The target is a response regulator transcription factor from Actinomycetota, or possibly one domain of it. The site is a largely helical surface with an adjoining loop, where hydrophobic side chains lie among charged ones.

Target sequence: MTSILIVDDHPIVRQGLRSLLSNYPEFDVVGEAAAVDEGLAAFRRHRPDVSLVDIRLGSGSGLDLVDSILEEEPGARVVVVSSFDDDEYVTRSLRAGALGYVLKVDSPSVLVTAIETVAAGQRALSPRVTAHLVEQLMGEASSPEPDLDQVELRMLSMLSRGMSNGQIAEELYMSDTTVKRRLRVVFGKLGVSKRAEAVGAAARRGLI

Starting nanobody: EVQLVESGGGLVQAGGSLRLSCVASGIEDDFFLMAWYRQPPGNERDWVATIVFSGTLYADSVKGRFTVSRDNAKNTLYLQMNSLEPEDTATYYCWDLLNRIWGQGTLVTVSS

Predicted complex (target, then binder):
Amino acid sequence: MTSILIVDDHPIVRQGLRSLLSNYPEFDVVGEAAAVDEGLAAFRRHRPDVSLVDIRLGSGSGLDLVDSILEEEPGARVVVVSSFDDDEYVTRSLRAGALGYVLKVDSPSVLVTAIETVAAGQRALSPRVTAHLVEQLMGEASSPEPDLDQVELRMLSMLSRGMSNGQIAEELYMSDTTVKRRLRVVFGKLGVSKRAEAVGAAARRGLI
Amino acid sequence: EVQLVESGGGLVQAGGSLRLSCVASGIEDDFFLMAWYRQPPGNERDWVATIVFSGTLYADSVKGRFTVSRDNAKNTLYLQMNSLEPEDTATYYCWDLLNRIWGQGTLVTVSS
Repeated sequence: MTSILIVDDHPIVRQGLRSLLSNYPEFDVVGEAAAVDEGLAAFRRHRPDVSLVDIRLGSGSGLDLVDSILEEEPGARVVVVSSFDDDEYVTRSLRAGALGYVLKVDSPSVLVTAIETVAAGQRALSPRVTAHLVEQLMGEASSPEPDLDQVELRMLSMLSRGMSNGQIAEELYMSDTTVKRRLRVVFGKLGVSKRAEAVGAAARRGLI
Repeated sequence: EVQLVESGGGLVQAGGSLRLSCVASGIEDDFFLMAWYRQPPGNERDWVATIVFSGTLYADSVKGRFTVSRDNAKNTLYLQMNSLEPEDTATYYCWDLLNRIWGQGTLVTVSS
């Protein structure tokens, strides 16, 4: 009745999920995949009601698969099943349009409930993931996300390792003057005036 | 482009009620990951309430008096504020977790 696609690069996880779901006559596992490309091909072939996607897919990211599925089929119903409750993975999955996020360490009943909820078009999160989002929502007012590009993030990483402006200039093939100017922009974006403050602010915001 | 606009603030007597609105454009997630904050005059922003999908949480200072709700048809998040006290005087902001944006704020003044 509810068709399910399983995408996870661990055969034991796929076997365990198939065994669990076989106890529910309303569920029909129509396909399995171990990688992003295989998962997308299986999605196109089966057009499942619900797709279970692991974030970590050996050769690639499950987030890339989630993005591809939802770009091709915006109404697709995806539950991310992950070993991690990392804030970035959760937020990126939900921003991409995934309806559910469940941890592999959660009880089997949490996954079954999430599949049922998502199959009905509703959103579902495991309790631990929900607690993380609530904590973020309660704490975000003090530190708006700065808009740093990749070069600026590399500069922050180098600052955190104790590198001088000269060392940063050599690494990035820039002049010392250019490094000073770019760092001043970075400090402004972080709302600080000193490099030690910048490293602290970046660490608190998860930028380094 | 995602934008948040709060409205419904104003002057109200202690014990009164107000309903604030937060209208979003460019958001497609039906206000499932949102928070209300407030900034009292001369103070830092304080967390007021959160909606996470169907669940809600409230700061102790507003619990039982404030209620968060949403109207998906109007693309609007609401904060119903009852039994208002002078300490509730603040500029109220809505915050979107996924897009990490603040609204412009709406001023609420509660007179004694």

Residues are numbered sequentially along each chain, not by an antibody scheme. All structures and outcomes here are computed, and none is measured. Each candidate is made from the best design so far, called the parent, and compared with it.

## Candidate 1: M34R and L98I

The binder's Met34, in CDR1, grazes target Leu137. Its Leu98, in CDR3, rests on target Thr91 and Leu94 and makes a backbone hydrogen bond to Arg95. Against the parent, this variant loses on predicted affinity. No reliable pose emerges, and either replacement could be responsible.

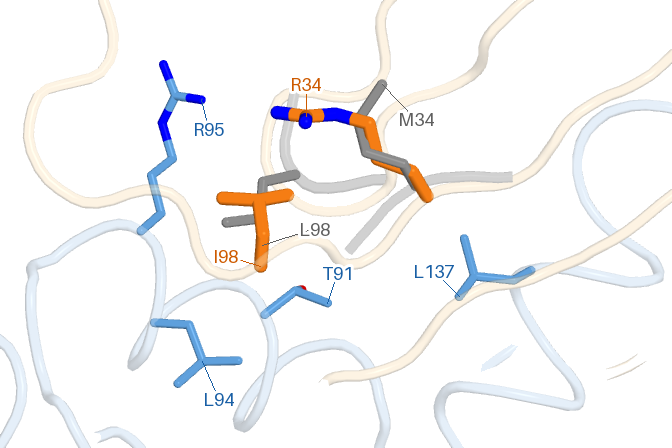
L98I and M34R near target Thr91, Leu94, Arg95 and Leu137, with old side chains gray, new ones orange and target residues blue. Only one of the repeated predictions is pictured each time, with dashes for its possible hydrogen bonds; the description keeps to bonds found in a majority of the models.

## Candidate 2: F53L and R100K

In CDR2, Phe53 lies against target Arg123 and Leu125. In CDR3, Arg100 pairs with target Glu140 but sits near the like charge of Arg95. Predicted recognition of the target improves, making this the parent. Leu53 keeps both loop contacts, Lys100 has no steady partner, and binder Phe32 gains target Leu94. Better packing or less repulsion may outweigh the lost salt bridge.

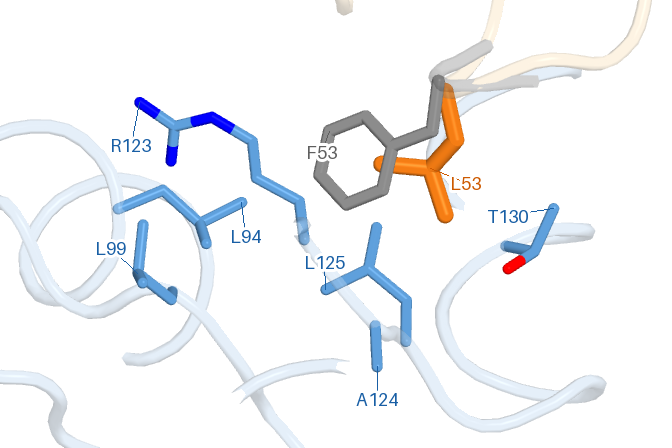
F53L beside target Arg123, Ala124 and Leu125.

## Candidate 3: D29H, S54E and G55T

Binder Asp29 in CDR1 and Ser54 and Gly55 in CDR2 have no lasting target contacts. The replacements enhance modelled binding, and all are carried forward. The new residues make no steady contacts either, so the benefit may be indirect: binder Val52 gains target Leu133, while binder Leu98 trades packing on target Thr91 for Arg95.

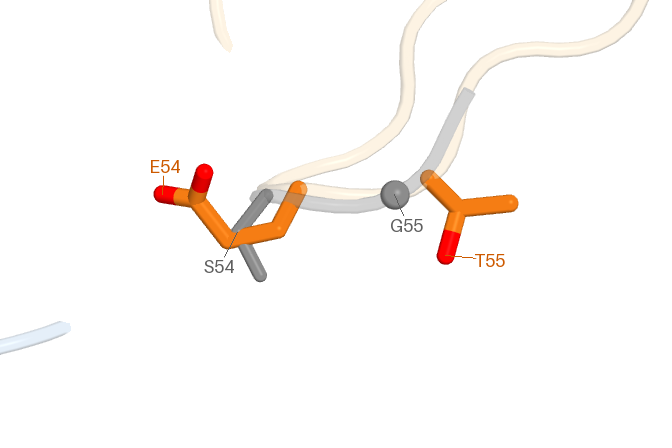
G55T and S54E, with no target residue close enough to draw.

## Candidate 4: D30G

The binder's Asp30, in CDR1, forms a salt bridge with target Arg123. The variant is predicted to perform worse than the parent. Gly30 touches nothing steadily, and binder Leu98 stops packing against target Arg95. Losing the charge pair is the simplest explanation.

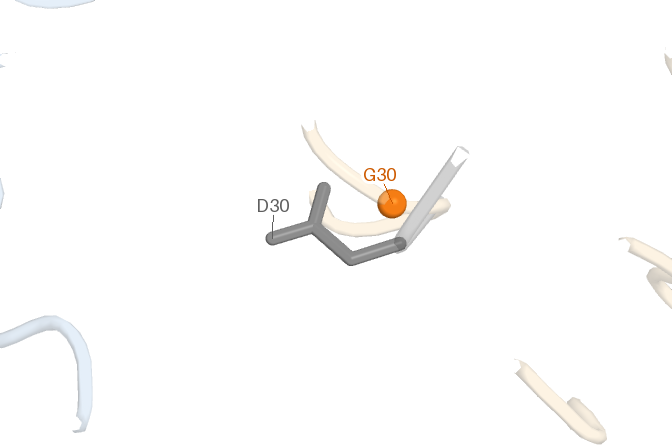
D30G, with the old binder laid onto the new pose and no target residue near enough to draw.

## Candidate 5: D30G, F32D and T56I

Binder Asp30 pairs with target Arg123, Phe32 covers target Leu94 and Arg123, and binder Thr56 has no steady contact. Expected binding is greatly diminished. Asp32 takes over the salt bridge and binder His29 hydrogen-bonds to Arg123, but the ring's packing is gone. Polar contacts seem a poor substitute, though T56I may also contribute.

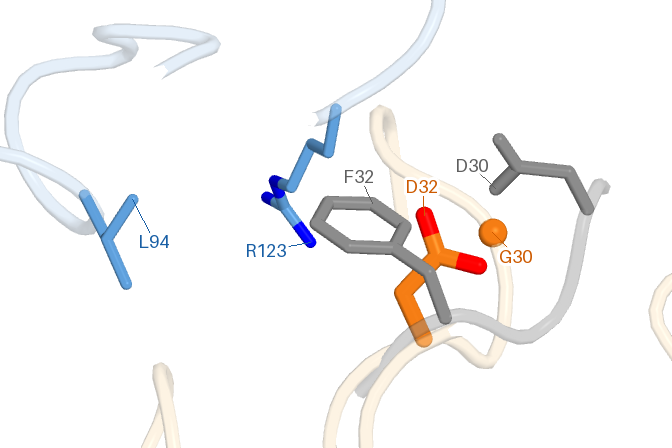
F32D and D30G near target Leu94 and Arg123.

## Candidate 6: N99R

Asn99, in CDR3, only brushes target Arg95. This variant loses to the parent on computed affinity. Arg99 is just as peripheral, while binder Leu98 regains target Thr91 and binder Val52 loses target Leu133. Charge repulsion is possible, but the contacts do not establish it.

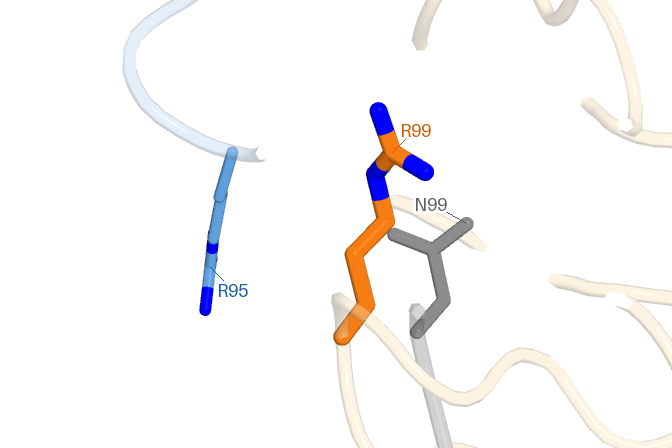
N99R beside target Arg95.

## Candidate 7: L97F and L98N

These CDR3 leucines sit on the target helices, Leu97 against Gln136 and Leu137, and Leu98 against Leu94 and Arg95. Predicted recognition is far poorer than the parent's, and the model finds no dependable pose. A bulky ring could crowd one spot, or a polar amide could leave the other poorly packed.

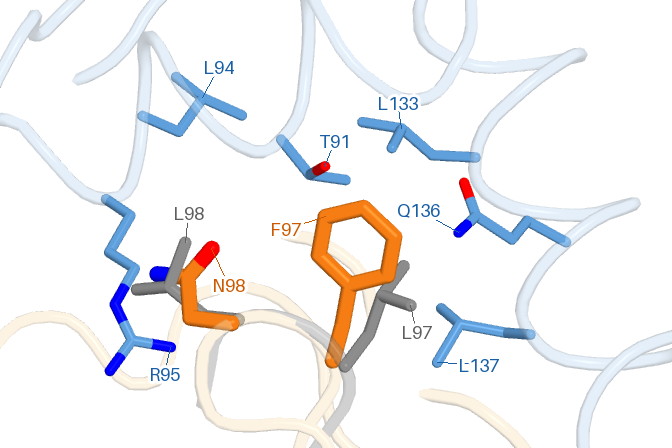
L97F and L98N laid onto the earlier design's pose, near target Leu94, Arg95, Gln136 and Leu137.

## Candidate 8: L57I and L97M

Leu57, in CDR2, touches target Val134, while binder Leu97 meets target Gln136 and Leu137. Together the replacements diminish modelled binding. Ile57 keeps its contact and Met97 even adds target Leu133, so the contacts do not explain the decline.

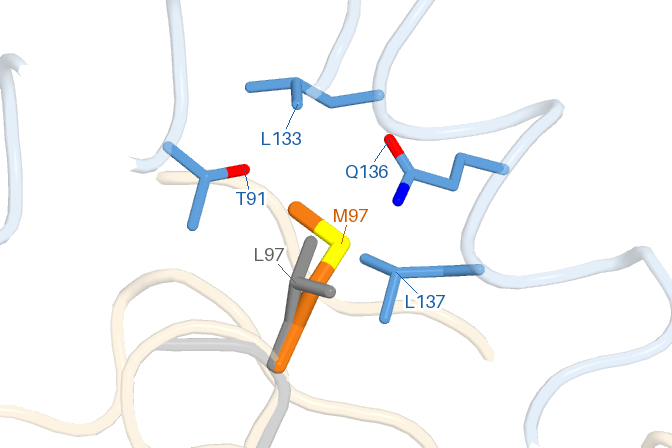
L97M near target Leu133, Gln136 and Leu137, with the old binder laid onto the new pose.

## Candidate 9: M34W and N99G

Binder Met34 and Asn99 lightly touch target Leu137 and Arg95, respectively. The variant is expected to perform worse than the parent. Trp34 still only grazes Leu137, and Gly99 has no steady partner. Binder Leu97 and Leu98 gain contacts while Val52 loses one, leaving no clear cause.

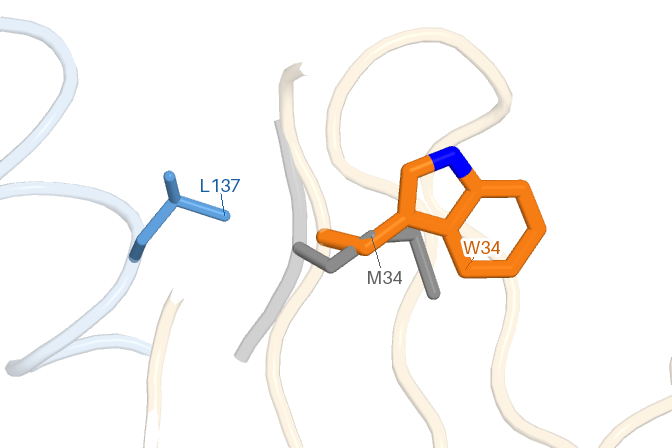
M34W beside target Leu137.

## Candidate 10: L57I

Binder Leu57, which lies against target Val134, now changes alone. Predicted binding is about the same, and the parent stays. Ile57 makes the same contact with an equally large side chain. This points to L97M as the likely liability in candidate 8.

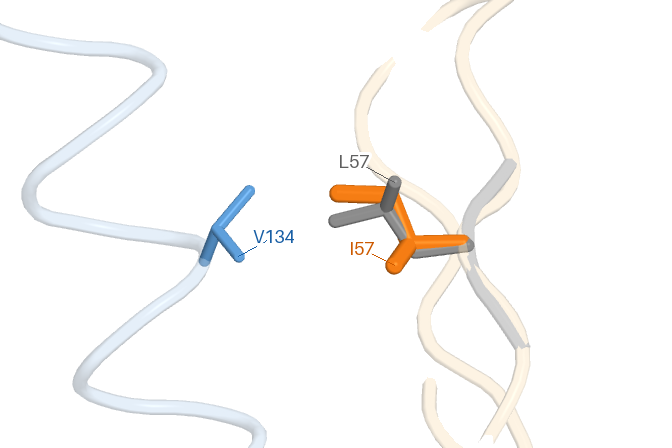
L57I beside target Val134, with the old binder laid onto the new pose.

## Candidate 11: L98F

Binder Leu98 nestles against target Leu94 and Arg95, hydrogen-bonding to the latter through its backbone. The variant loses on predicted affinity. Phe98 preserves all of this, and binder Thr55 gains target Thr130. The ring may fit less comfortably, although the contacts show no defect.

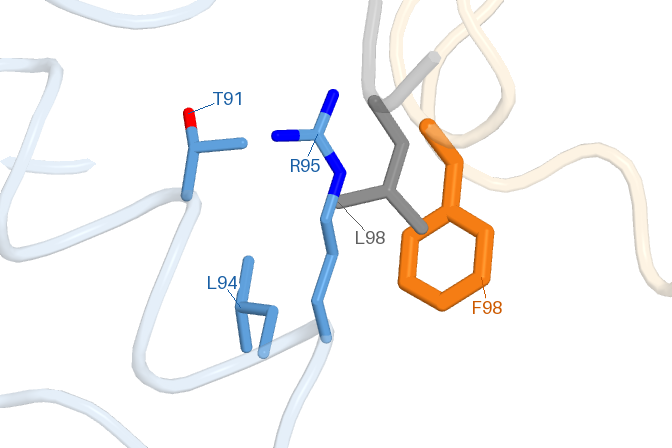
L98F near target Thr91, Leu94 and Arg95.

## Candidate 12: L57V

Binder Leu57, the neighbor of target Val134, becomes shorter by one carbon. Computed recognition improves, and this becomes the parent. Val57 holds the contact, and binder Thr55 reaches target Thr130. Since isoleucine only ties, the smaller size probably matters more than branching, perhaps letting CDR2 settle closer.

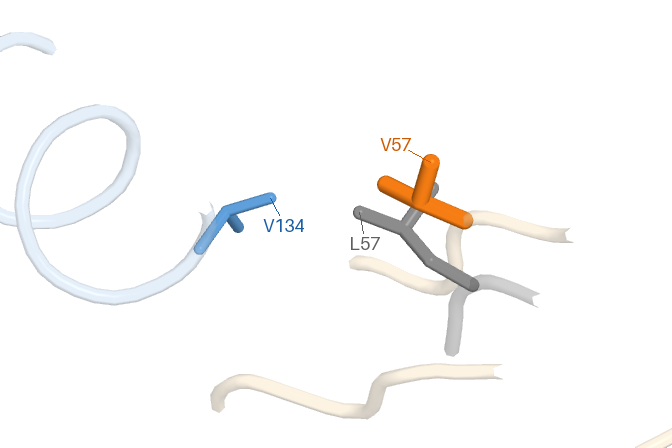
L57V beside target Val134.

## Candidate 13: T50F and L53Y

In CDR2, Thr50 contacts target Val134 and Leu137, and Leu53 lies along target Arg123, Ala124 and Leu125. Modelled binding is sharply diminished, with no trustworthy pose. Two added rings may overcrowd the interface, but neither can be blamed alone.

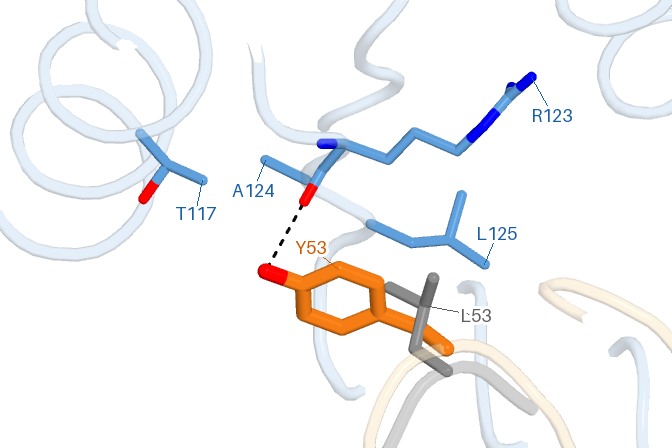
L53Y near target Arg123, Ala124 and Leu125.

## Candidate 14: T50I

Binder Thr50 brings a polar hydroxyl to its spot against target Val134 and Leu137. The variant is predicted to perform better and becomes the parent. Ile50 keeps both contacts and adds target Met138, although binder Ala35 loses target Leu137. Isoleucine retains threonine's branching while being larger and nonpolar, which probably suits this greasy patch.

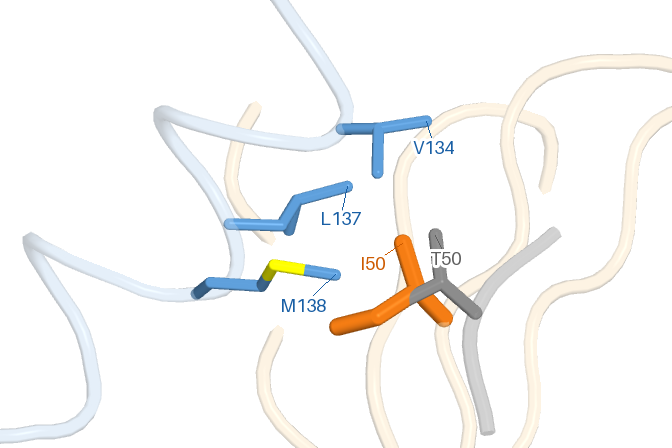
T50I among target Val134, Leu137 and Met138.

## Candidate 15: K100N

Binder Lys100 sits near target Arg95, another positive charge. Expected binding is greatly diminished. Asn100 barely meets Arg95. Binder Trp95 and Leu97 gain contacts, but Tyr37 loses its hydrogen bond to the backbone of target Met138, and CDR2 loses target Ala124 and Thr130. Lysine may help seat the whole binder, so removing a nearby like charge is no assured gain.

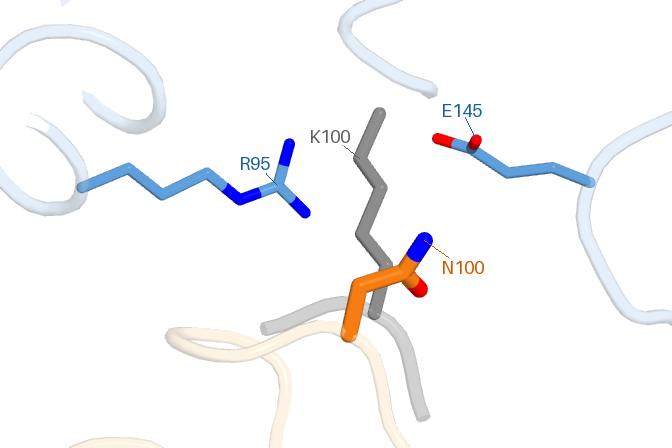
K100N with target Arg95 and Glu145.

## Candidate 16: W95I, L97T and L98Y

In CDR3, Trp95 skims target Leu137 and Glu140, Leu97 contacts target Gln136 and Leu137, and Leu98 contacts target Leu94 and Arg95. The variant loses heavily on predicted affinity. Tyr98 adds a hydrogen bond to the Leu94 backbone, but Ile95 and Thr97 make little or no contact. The pose shifts, and binder Tyr37 loses its bonds to the target backbone. Together the replacements appear to unseat the interface.

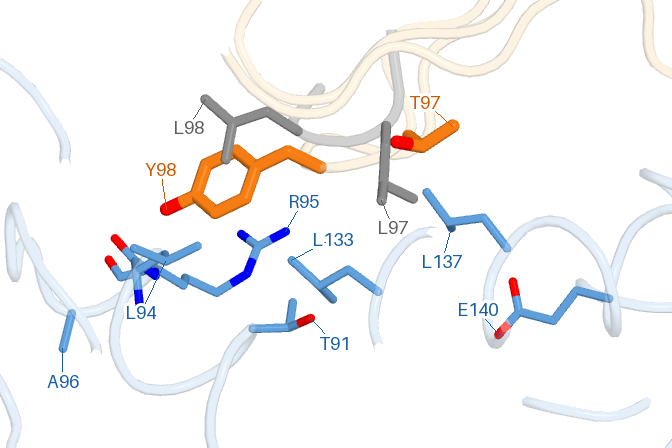
L98Y and L97T near target Leu94, Arg95, Leu133 and Leu137.

## Candidate 17: F32D, L33Y and I50T

Binder Phe32 covers target Leu94 and Arg123, Leu33 touches target Leu133, and Ile50 spans target Val134, Leu137 and Met138. Computed recognition is far poorer than the parent's. Asp32 pairs with Arg123 and Tyr33 reaches Leu94, but Thr50 gives up Met138. Undoing T50I probably accounts for some of the loss, and removing Phe32 may add to it.

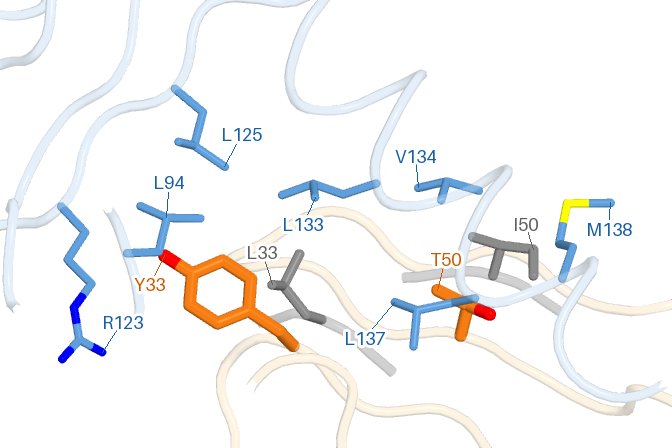
L33Y and I50T near target Leu94, Leu133, Val134, Leu137 and Met138.

## Candidate 18: L53F and L97P

Binder Leu53 lines the target loop from Arg123 to Leu125, while binder Leu97 meets target Gln136 and Leu137. The replacements greatly diminish predicted binding. Phe53 adds target Leu94, Pro97 loses Gln136, and the pose shifts, costing binder Leu33 its contact and Tyr37 a hydrogen bond. The starting design accommodates Phe53, so proline's backbone constraint is the stronger suspect, though it is not tested alone.

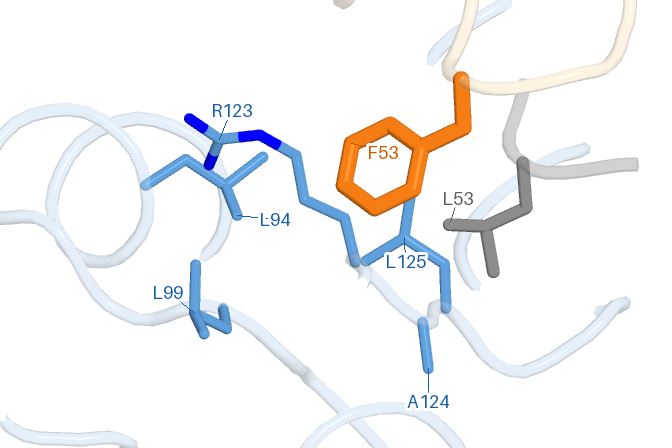
L53F near target Leu94, Arg123, Ala124 and Leu125.

## What this target wants

The best design is candidate 14, carrying D29H, T50I, F53L, S54E, G55T, L57V and R100K. Its modelled interface is confident, and its predicted binding is far better than the starting nanobody's.

Final sequence: EVQLVESGGGLVQAGGSLRLSCVASGIEHDFFLMAWYRQPPGNERDWVAIIVLETTVYADSVKGRFTVSRDNAKNTLYLQMNSLEPEDTATYYCWDLLNKIWGQGTLVTVSS

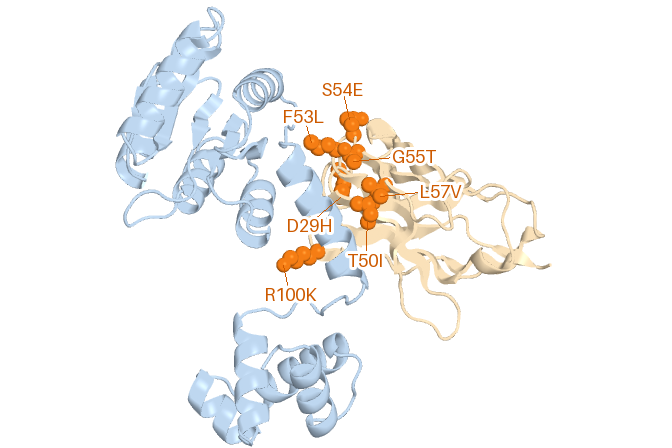
The final complex, with the target pale blue, the binder pale orange and side chains that differ from the start as orange spheres.

The predictions favor modestly sized aliphatic side chains on the target's hydrophobic stretch from Leu133 to Met138: isoleucine at binder position 50, valine at 57 and leucine at 97. Binder Leu33 and Val52 support this packing, while framework Trp47 meets target Met138 and Tyr37 hydrogen-bonds to the adjoining backbone.

At target Arg123, they favor an acidic residue at binder position 30, with Phe32 and Leu53 packed alongside. Near target Leu94 and Arg95, they favor leucine at binder position 98 and lysine over asparagine at 100.

The predictions argue against adding aromatic bulk, trading hydrophobic packing for polar contacts, or disturbing the CDR3 leucines, although much of that evidence comes from combined replacements. They favor a good overall fit, which an extra contact does not guarantee.